# Side-chain recognition between a minibinder and an HPt domain-containing protein

A protein surface that mixes charged and nonpolar groups poses a problem of balance: a partner gains by covering hydrocarbon, but pays for any charge that it strips of water and leaves unpaired. The target here, an HPt domain-containing protein from Rhodobacterales, presents such a surface, made mostly of helices, to a minibinder of 93 residues. All structures and binding changes described are predictions of a computational model, not experimental observations.

Target sequence: MNVVDKIITLEQTESVRLDPDRLNSLYCQLGDTSALDVLCRTVEELALRLSNCERFWRQRDWADLRKCARSLVAISDQVGMTALARVAGDVAHSVDAGDAVATGATVGRLIRVGERSLTAVWDQQDLSV

Starting binder sequence: DEAERRYLEVISRLRAAKRFALEVIAELKGEGDPRNDEAIFQTGVRYRILEILEENVRRDYAAGLGDTPQYKKFLVFVERTIDRLVGEIEASR

Predicted starting complex, target first:
Amino acid sequence: MNVVDKIITLEQTESVRLDPDRLNSLYCQLGDTSALDVLCRTVEELALRLSNCERFWRQRDWADLRKCARSLVAISDQVGMTALARVAGDVAHSVDAGDAVATGATVGRLIRVGERSLTAVWDQQDLSV
Amino acid sequence: DEAERRYLEVISRLRAAKRFALEVIAELKGEGDPRNDEAIFQTGVRYRILEILEENVRRDYAAGLGDTPQYKKFLVFVERTIDRLVGEIEASR
């Protein structure tokens, strides 16, 4: 298995999924309304910041792009989205390095990984693993 | 089949909400007023959230989860979220 195959596998890592046993416990014991509200607020906040990263990159607003990417690292780490946090960190580092090609490439990856991460947080199929 | 009826109803509402978001974006762009730029951006974020919800509603139903209590609660949450997002999109006009 080459490095590309490992990267593809890691894009579907457990870090973008909630613990299935914990989710089942929440649904059975407390109802799932408040858990869903917290998840939704988190998804909305991350979606806004992902969209802003794309907007700041298009505007060549490097200072705001860096700031937004670092906020994504912090929030992603807090909720256990390790792949998203890593790519957001790569965006910030690419901006710091002044590397416009790497900045564009990492923003593109940020959007793709972000979309997969936000979609995967709702994936009920992973709850049965 | 009640699970299928609920699924199709929620999908129809998601698609209608997405169409509404695109119509509002087109209207705001058509005015040519740069003061609309933030409203256009925010409506785009709401459209993207509706896309994420639709993908999950479809994926879980296709996986056979339509009769589970977890999926049924998710659909109730999705409907509430659609109502809120549509209200926000309407307010941006």

The binder meets the target with its second and third helices. Each design makes one swap in the working design, the best binder so far, and is compared with it.

Design 1. The binder carrying Leu53 to Phe, in helix 2, is predicted to outperform the starting design in binding the target. Neither side chain holds a steady contact with the target. Elsewhere, binder Phe41 leaves target Leu48, binder Asn56 loses its hydrogen bond to the backbone of target Thr119, and binder Arg84 approaches the like charge of target Arg41. These changes do not explain the gain. Phe53 enters the working design.

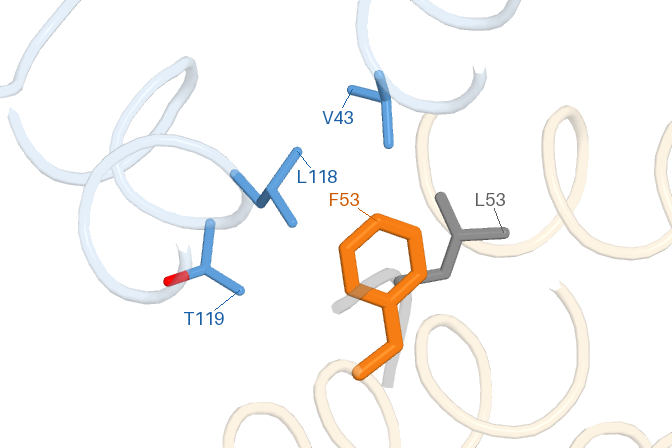
Leu53 to Phe, with the old side chain in gray, the new one in orange, and target Val43, Leu118 and Thr119 in blue. Only one of the repeated predictions is pictured each time, with dashes for its possible hydrogen bonds; the text counts only contacts that most of the models share.

Design 2. In the calculation, Phe53 to Ala appears to compromise binding. The binder shifts, bringing Ala53 against target Trp122. Binder Gln42 and Phe77 also reach target Leu48 and Val121, respectively, and binder Arg46 pairs with target Glu44. New contacts therefore need not mean a better design. Since Phe ranks above both Leu and Ala, a large side chain here may support a more favorable seating of the helix. Phe53 stays.

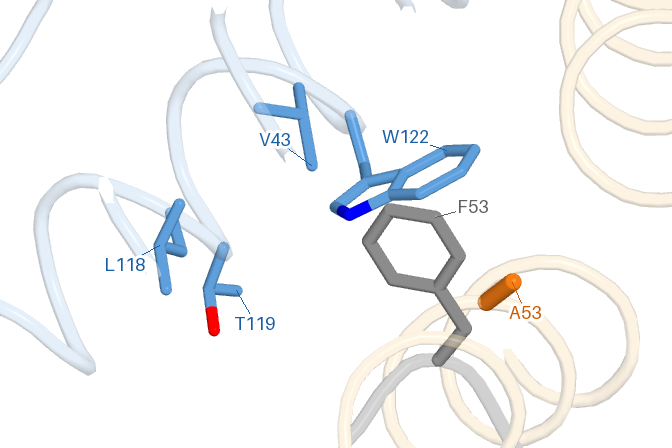
Phe53 to Ala, with target Val43, Leu118, Thr119 and Trp122.

Design 3. For Gln42 to Phe, in helix 2, the computed outcome is strongly negative for binding. Gln42 only grazes target Leu48, yet with Phe in its place the model finds no reliable bound arrangement. A rigid ring may fit poorly where a flexible amide can stay hydrated, though the contacts cannot establish this. The working design keeps Gln42.

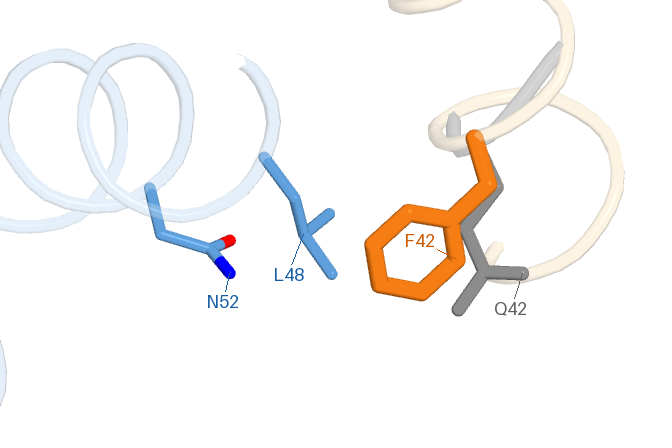
Gln42 to Phe, laid onto the earlier design's pose, with target Leu48 and Asn52.

Design 4. With Glu38 swapped to Trp, also in helix 2, the binder falls far below the working design in predicted binding. Glu38 forms a salt bridge with target Arg55, whereas the variant cannot be placed on the target with confidence. Losing the charge pair is a likely cause, and the bulk of the indole may add to the cost. Glu38 is retained.

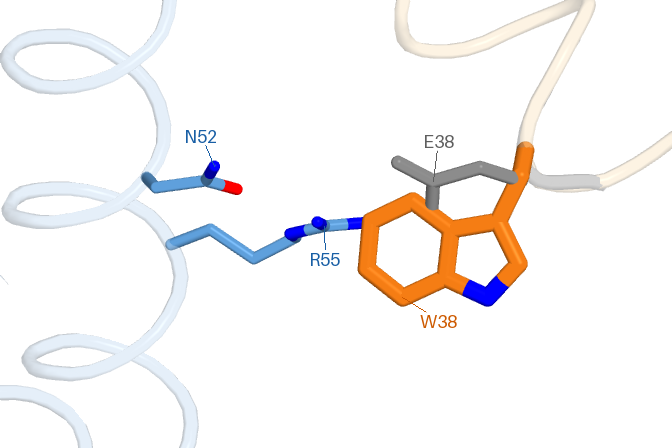
Glu38 to Trp, superimposed on the earlier pose, with target Asn52 and Arg55.

Design 5. As modelled, Ile49 to Asp appears to compromise binding severely. Ile49, on helix 2, rests against target Glu44 and Ala47, and no dependable complex emerges once it is replaced. In the old pose, Asp would trade nonpolar packing for a partly buried carboxylate beside another acid, which plausibly accounts for the loss. Ile49 stays.

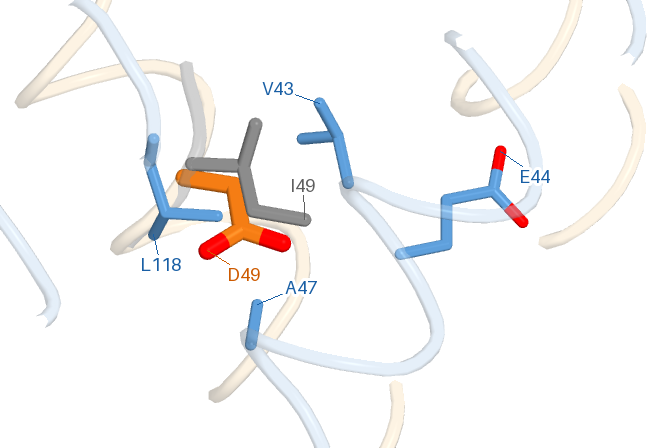
Ile49 to Asp, laid onto the earlier pose, with target Val43, Glu44, Ala47 and Leu118.

Design 6. Computed against the working design, Arg80 to Lys is about flat for binding. This helix 3 arginine pairs with target Asp37 in the starting complex, but it has no lasting partner in the current one, and neither does Lys. Exchanging one unengaged cation for another presumably disturbs little. The swap is not carried forward.

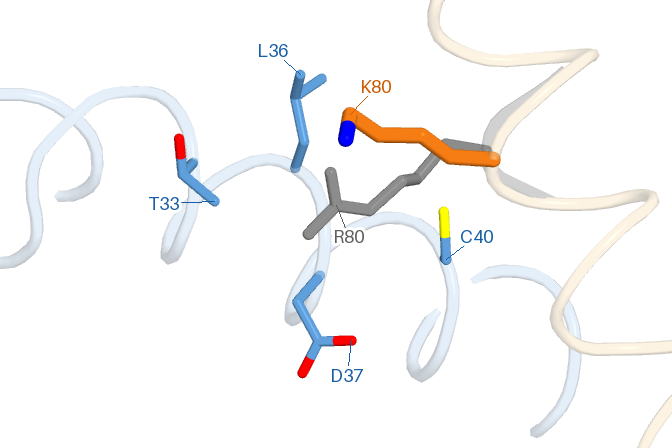
Arg80 to Lys, with target Thr33, Leu36, Asp37 and Cys40.

Design 7. The binder carrying Arg48 to Lys is predicted to underperform the working design. From helix 2, Arg48 both lies against target Glu115 and forms a salt bridge with it. Lys loses both interactions and merely brushes target Ser51. Positive charge alone seems insufficient here, perhaps because the pairing needs the reach and broad guanidinium group of arginine. Arg48 is kept.

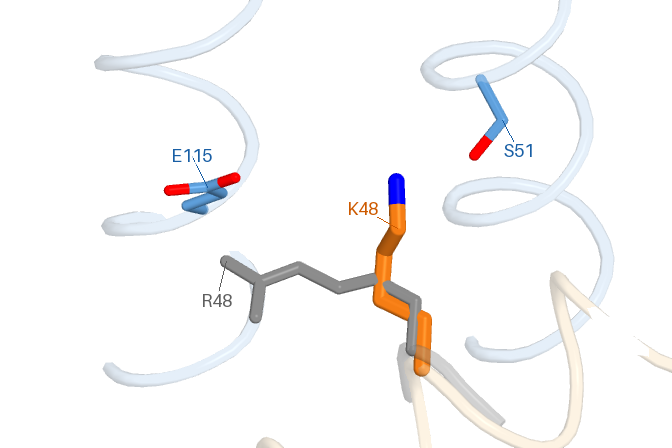
Arg48 to Lys, with target Ser51 and Glu115.

Design 8. By the model's account, Val45 to Asp appears to weaken binding greatly. Val45, one turn from Ile49 on helix 2, contacts target Leu48, while the Asp variant has no trustworthy pose. A leucine side chain offers a carboxylate nothing in return for lost water, so this stretch of the helix probably needs to be nonpolar. Val45 remains.

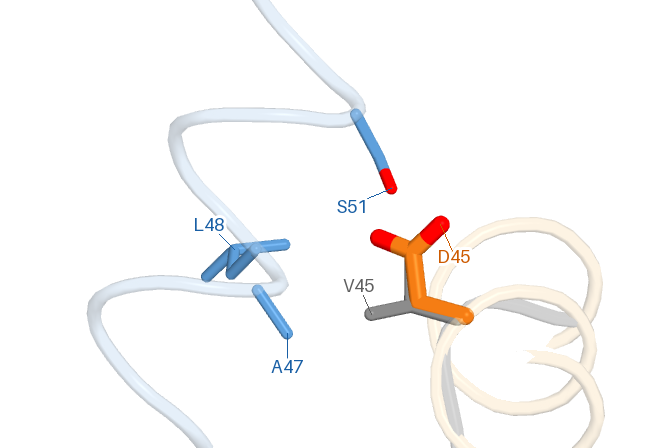
Val45 to Asp, superimposed on the earlier pose, with target Ala47, Leu48 and Ser51.

Design 9. The computed outcome of Phe74 to Tyr, in helix 3, is essentially neutral for binding. Either ring lies against target Trp122, which suggests that the aromatic contact tolerates an added hydroxyl. Binder Arg46 gains a salt bridge with target Glu44 and binder Arg80 meets target Leu36, without a clear net benefit. The working design keeps Phe74.

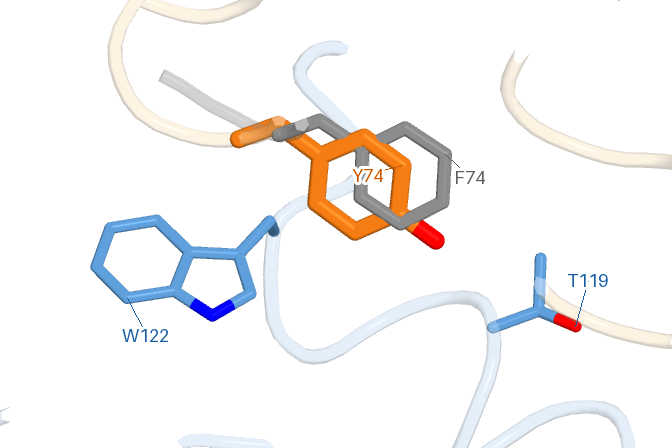
Phe74 to Tyr, with target Thr119 and Trp122.

Design 10. With Gln70 swapped to Phe, in helix 3, the binder surpasses the working design in predicted binding. Gln70 has no persistent contact, whereas the ring packs against target Leu36 and Trp122. An idle polar position now covers nonpolar surface, the likely source of the gain. Binder Arg84 also moves away from target Arg41, which may ease repulsion. Phe70 is carried forward.

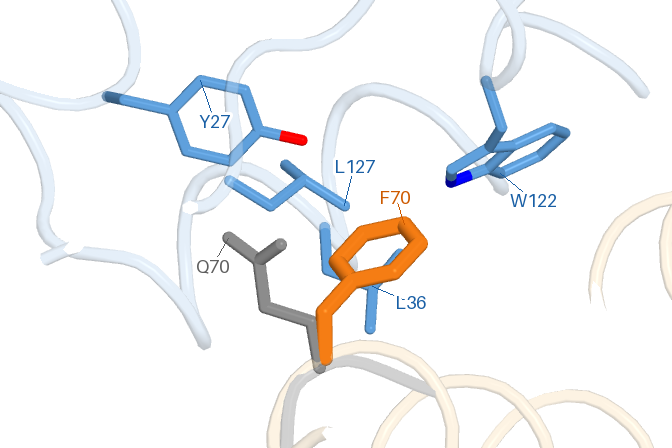
Gln70 to Phe, with the old binder laid onto the new pose beside target Tyr27, Leu36, Trp122 and Leu127.

Design 11. In the calculation, Thr81 to Leu appears to boost binding. Thr81, on helix 3, hardly reaches target Glu44, while Leu settles against target Cys40 and the pose shifts. Binder Val45, Ile49 and Ile52 gain packing with target Ala47, Val43 and Glu115, respectively. In exchange, binder Ile52, Phe53 and Glu55 part from target Leu118, Cys40 and Thr119. The benefit may come from the longer nonpolar side chain directly or from the accompanying repacking. Leu81 joins the working design.

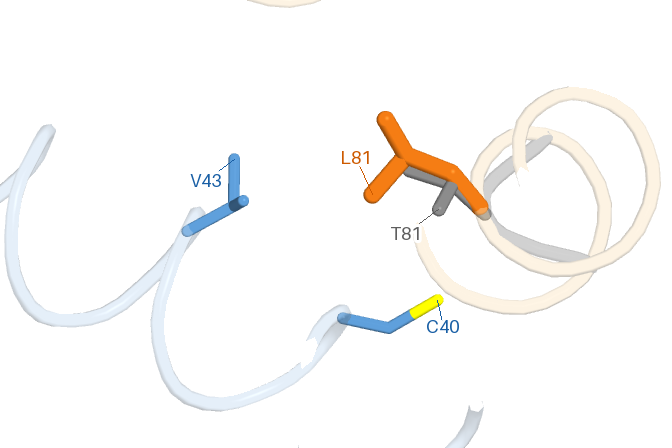
Thr81 to Leu, with the old binder laid onto the new pose beside target Cys40 and Val43.

Design 12. For Arg46 to Tyr, in helix 2, computed binding is roughly unchanged. The salt bridge to target Glu44 gives way to a hydrogen bond with the same residue, and the ring lies against both Glu44 and target Leu48. A close approach of binder Arg84 to target Arg41, present again in the working design, also disappears. These gains may simply offset the lost charge pair. Arg46 stays.

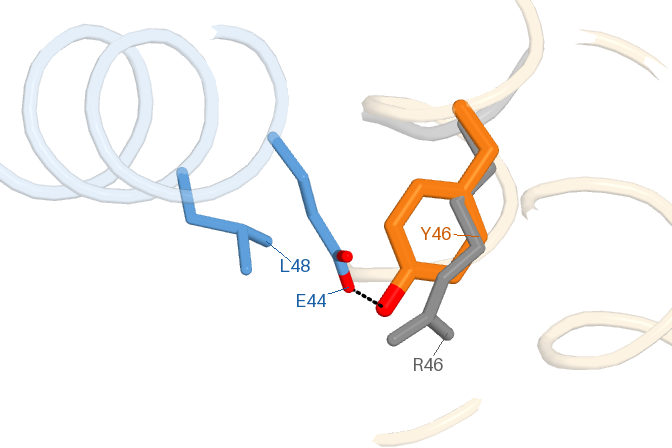
Arg46 to Tyr, with target Glu44 and Leu48.

Design 13. The binder carrying Lys73 to Arg, in helix 3, is expected to bind about as well as the working design. Both side chains lie against target Tyr27 and Trp122, and Arg adds a hydrogen bond to target Asn24. Such a bond may earn little because it replaces bonds to water. Lys73 is retained.

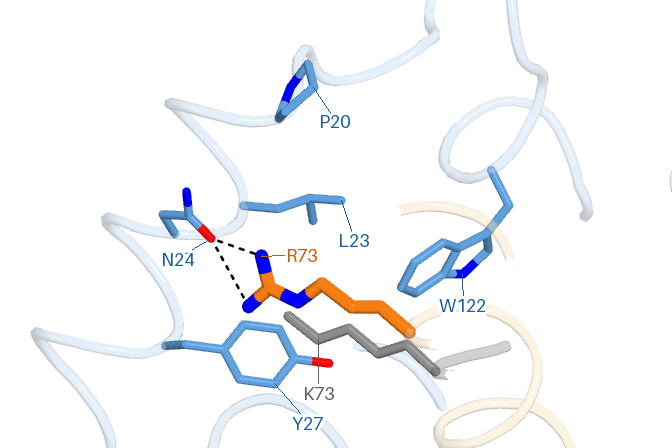
Lys73 to Arg, with target Pro20, Leu23, Asn24, Tyr27 and Trp122.

Design 14. As modelled, Phe77 to Tyr appears to be neutral for binding. Phe77, on helix 3, sits among target Leu36, Leu39, Cys40 and Trp122. In a shifted pose, Tyr instead contacts target Asp37, Cys40 and Arg41, with hydrogen bonds to the Arg41 backbone and to Glu44. Binder Arg48 gains a hydrogen bond to target Ser51, and binder Ile52 and Phe53 regain target Leu118 and Cys40. However, binder Val45 and Ile49 both leave target Ala47, and Ile49 also leaves target Val43. The hydroxyl seems to steer the ring toward polar partners, giving a different interface of similar merit. Phe77 stays.

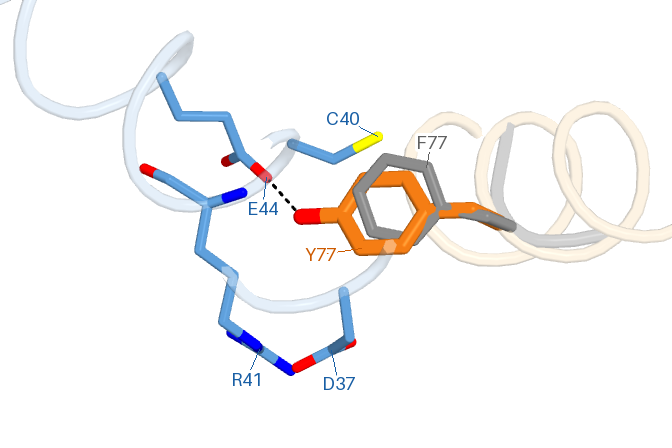
Phe77 to Tyr, with the old binder laid onto the new pose beside target Asp37, Cys40, Arg41 and Glu44.

Design 15. Computed against the working design, Arg46 to Gln comes out about level for binding. The salt bridge with target Glu44 is lost, and Gln finds no stable contact in its place. With Arg, Tyr and Gln all ranking alike, the simplest inference is that this position contributes little, perhaps because binder Arg84 also pairs with that glutamate. Arg46 remains.

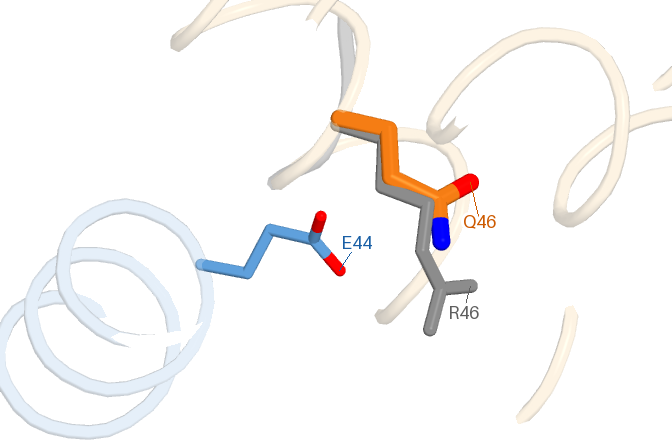
Arg46 to Gln, with target Glu44.

Design 16. With Phe70 swapped to Tyr, the binder roughly matches the working design in predicted binding. In the current pose Phe70 touches target Trp122 and Gln124, while Tyr keeps Trp122 and exchanges Gln124 for Asp126. Binder Ile49 and Lys73 lose contact with target Val43 and Tyr27, respectively, at no evident net cost. A ring against the tryptophan seems to be the feature that matters. Phe70 is kept.

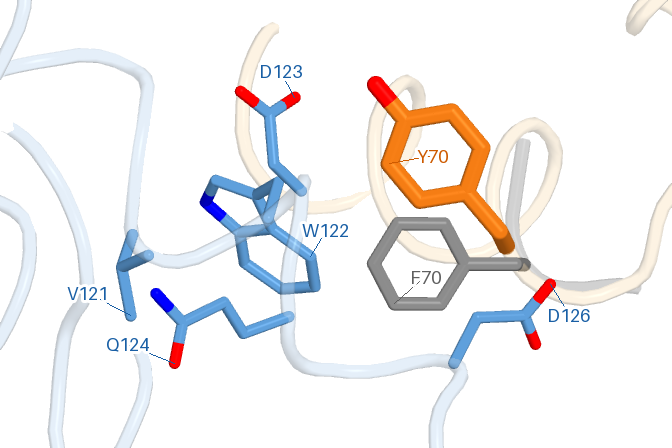
Phe70 to Tyr, with target Val121, Trp122, Asp123, Gln124 and Asp126.

The best binder overall is design 11, which combines Leu53 to Phe, Gln70 to Phe and Thr81 to Leu. It is predicted to bind far better than the starting design, and its interface is modelled with confidence.

Final binder sequence: DEAERRYLEVISRLRAAKRFALEVIAELKGEGDPRNDEAIFQTGVRYRILEIFEENVRRDYAAGLGDTPFYKKFLVFVERLIDRLVGEIEASR

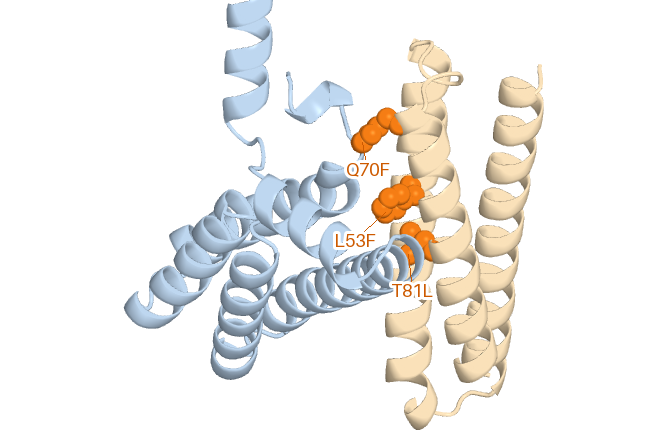
The whole final complex, with the target in pale blue, the binder in pale orange, and the side chains that differ from the start as orange spheres.

Against this target, the predictions favor a nonpolar face on two helices, supported by particular charge pairs. On helix 2, binder Val45 and Ile49 together cover target Val43, Ala47 and Leu48. Position 53 does best with the large ring of Phe, which in the final complex meets target Val43, Leu118 and Thr119. On helix 3, Phe at positions 70, 74 and 77 gathers around target Trp122, and Leu81 covers target Cys40. Tyr is tolerated at each of those three aromatic positions, although at 77 it changes the pose. The charge pairs that appear most valuable join binder Glu38 to target Arg55 and binder Arg48 to target Glu115. Binder position 46 is more permissive, and positions 73 and 80 accept either Lys or Arg.

The predictions disfavor Asp at binder positions 45 and 49, Trp at 38 and Phe at 42 most strongly, followed by Ala at 53 and Lys at 48. They favor adding nonpolar bulk where it can reach nonpolar target surface, while leaving the salt bridges to target Arg55 and Glu115 intact.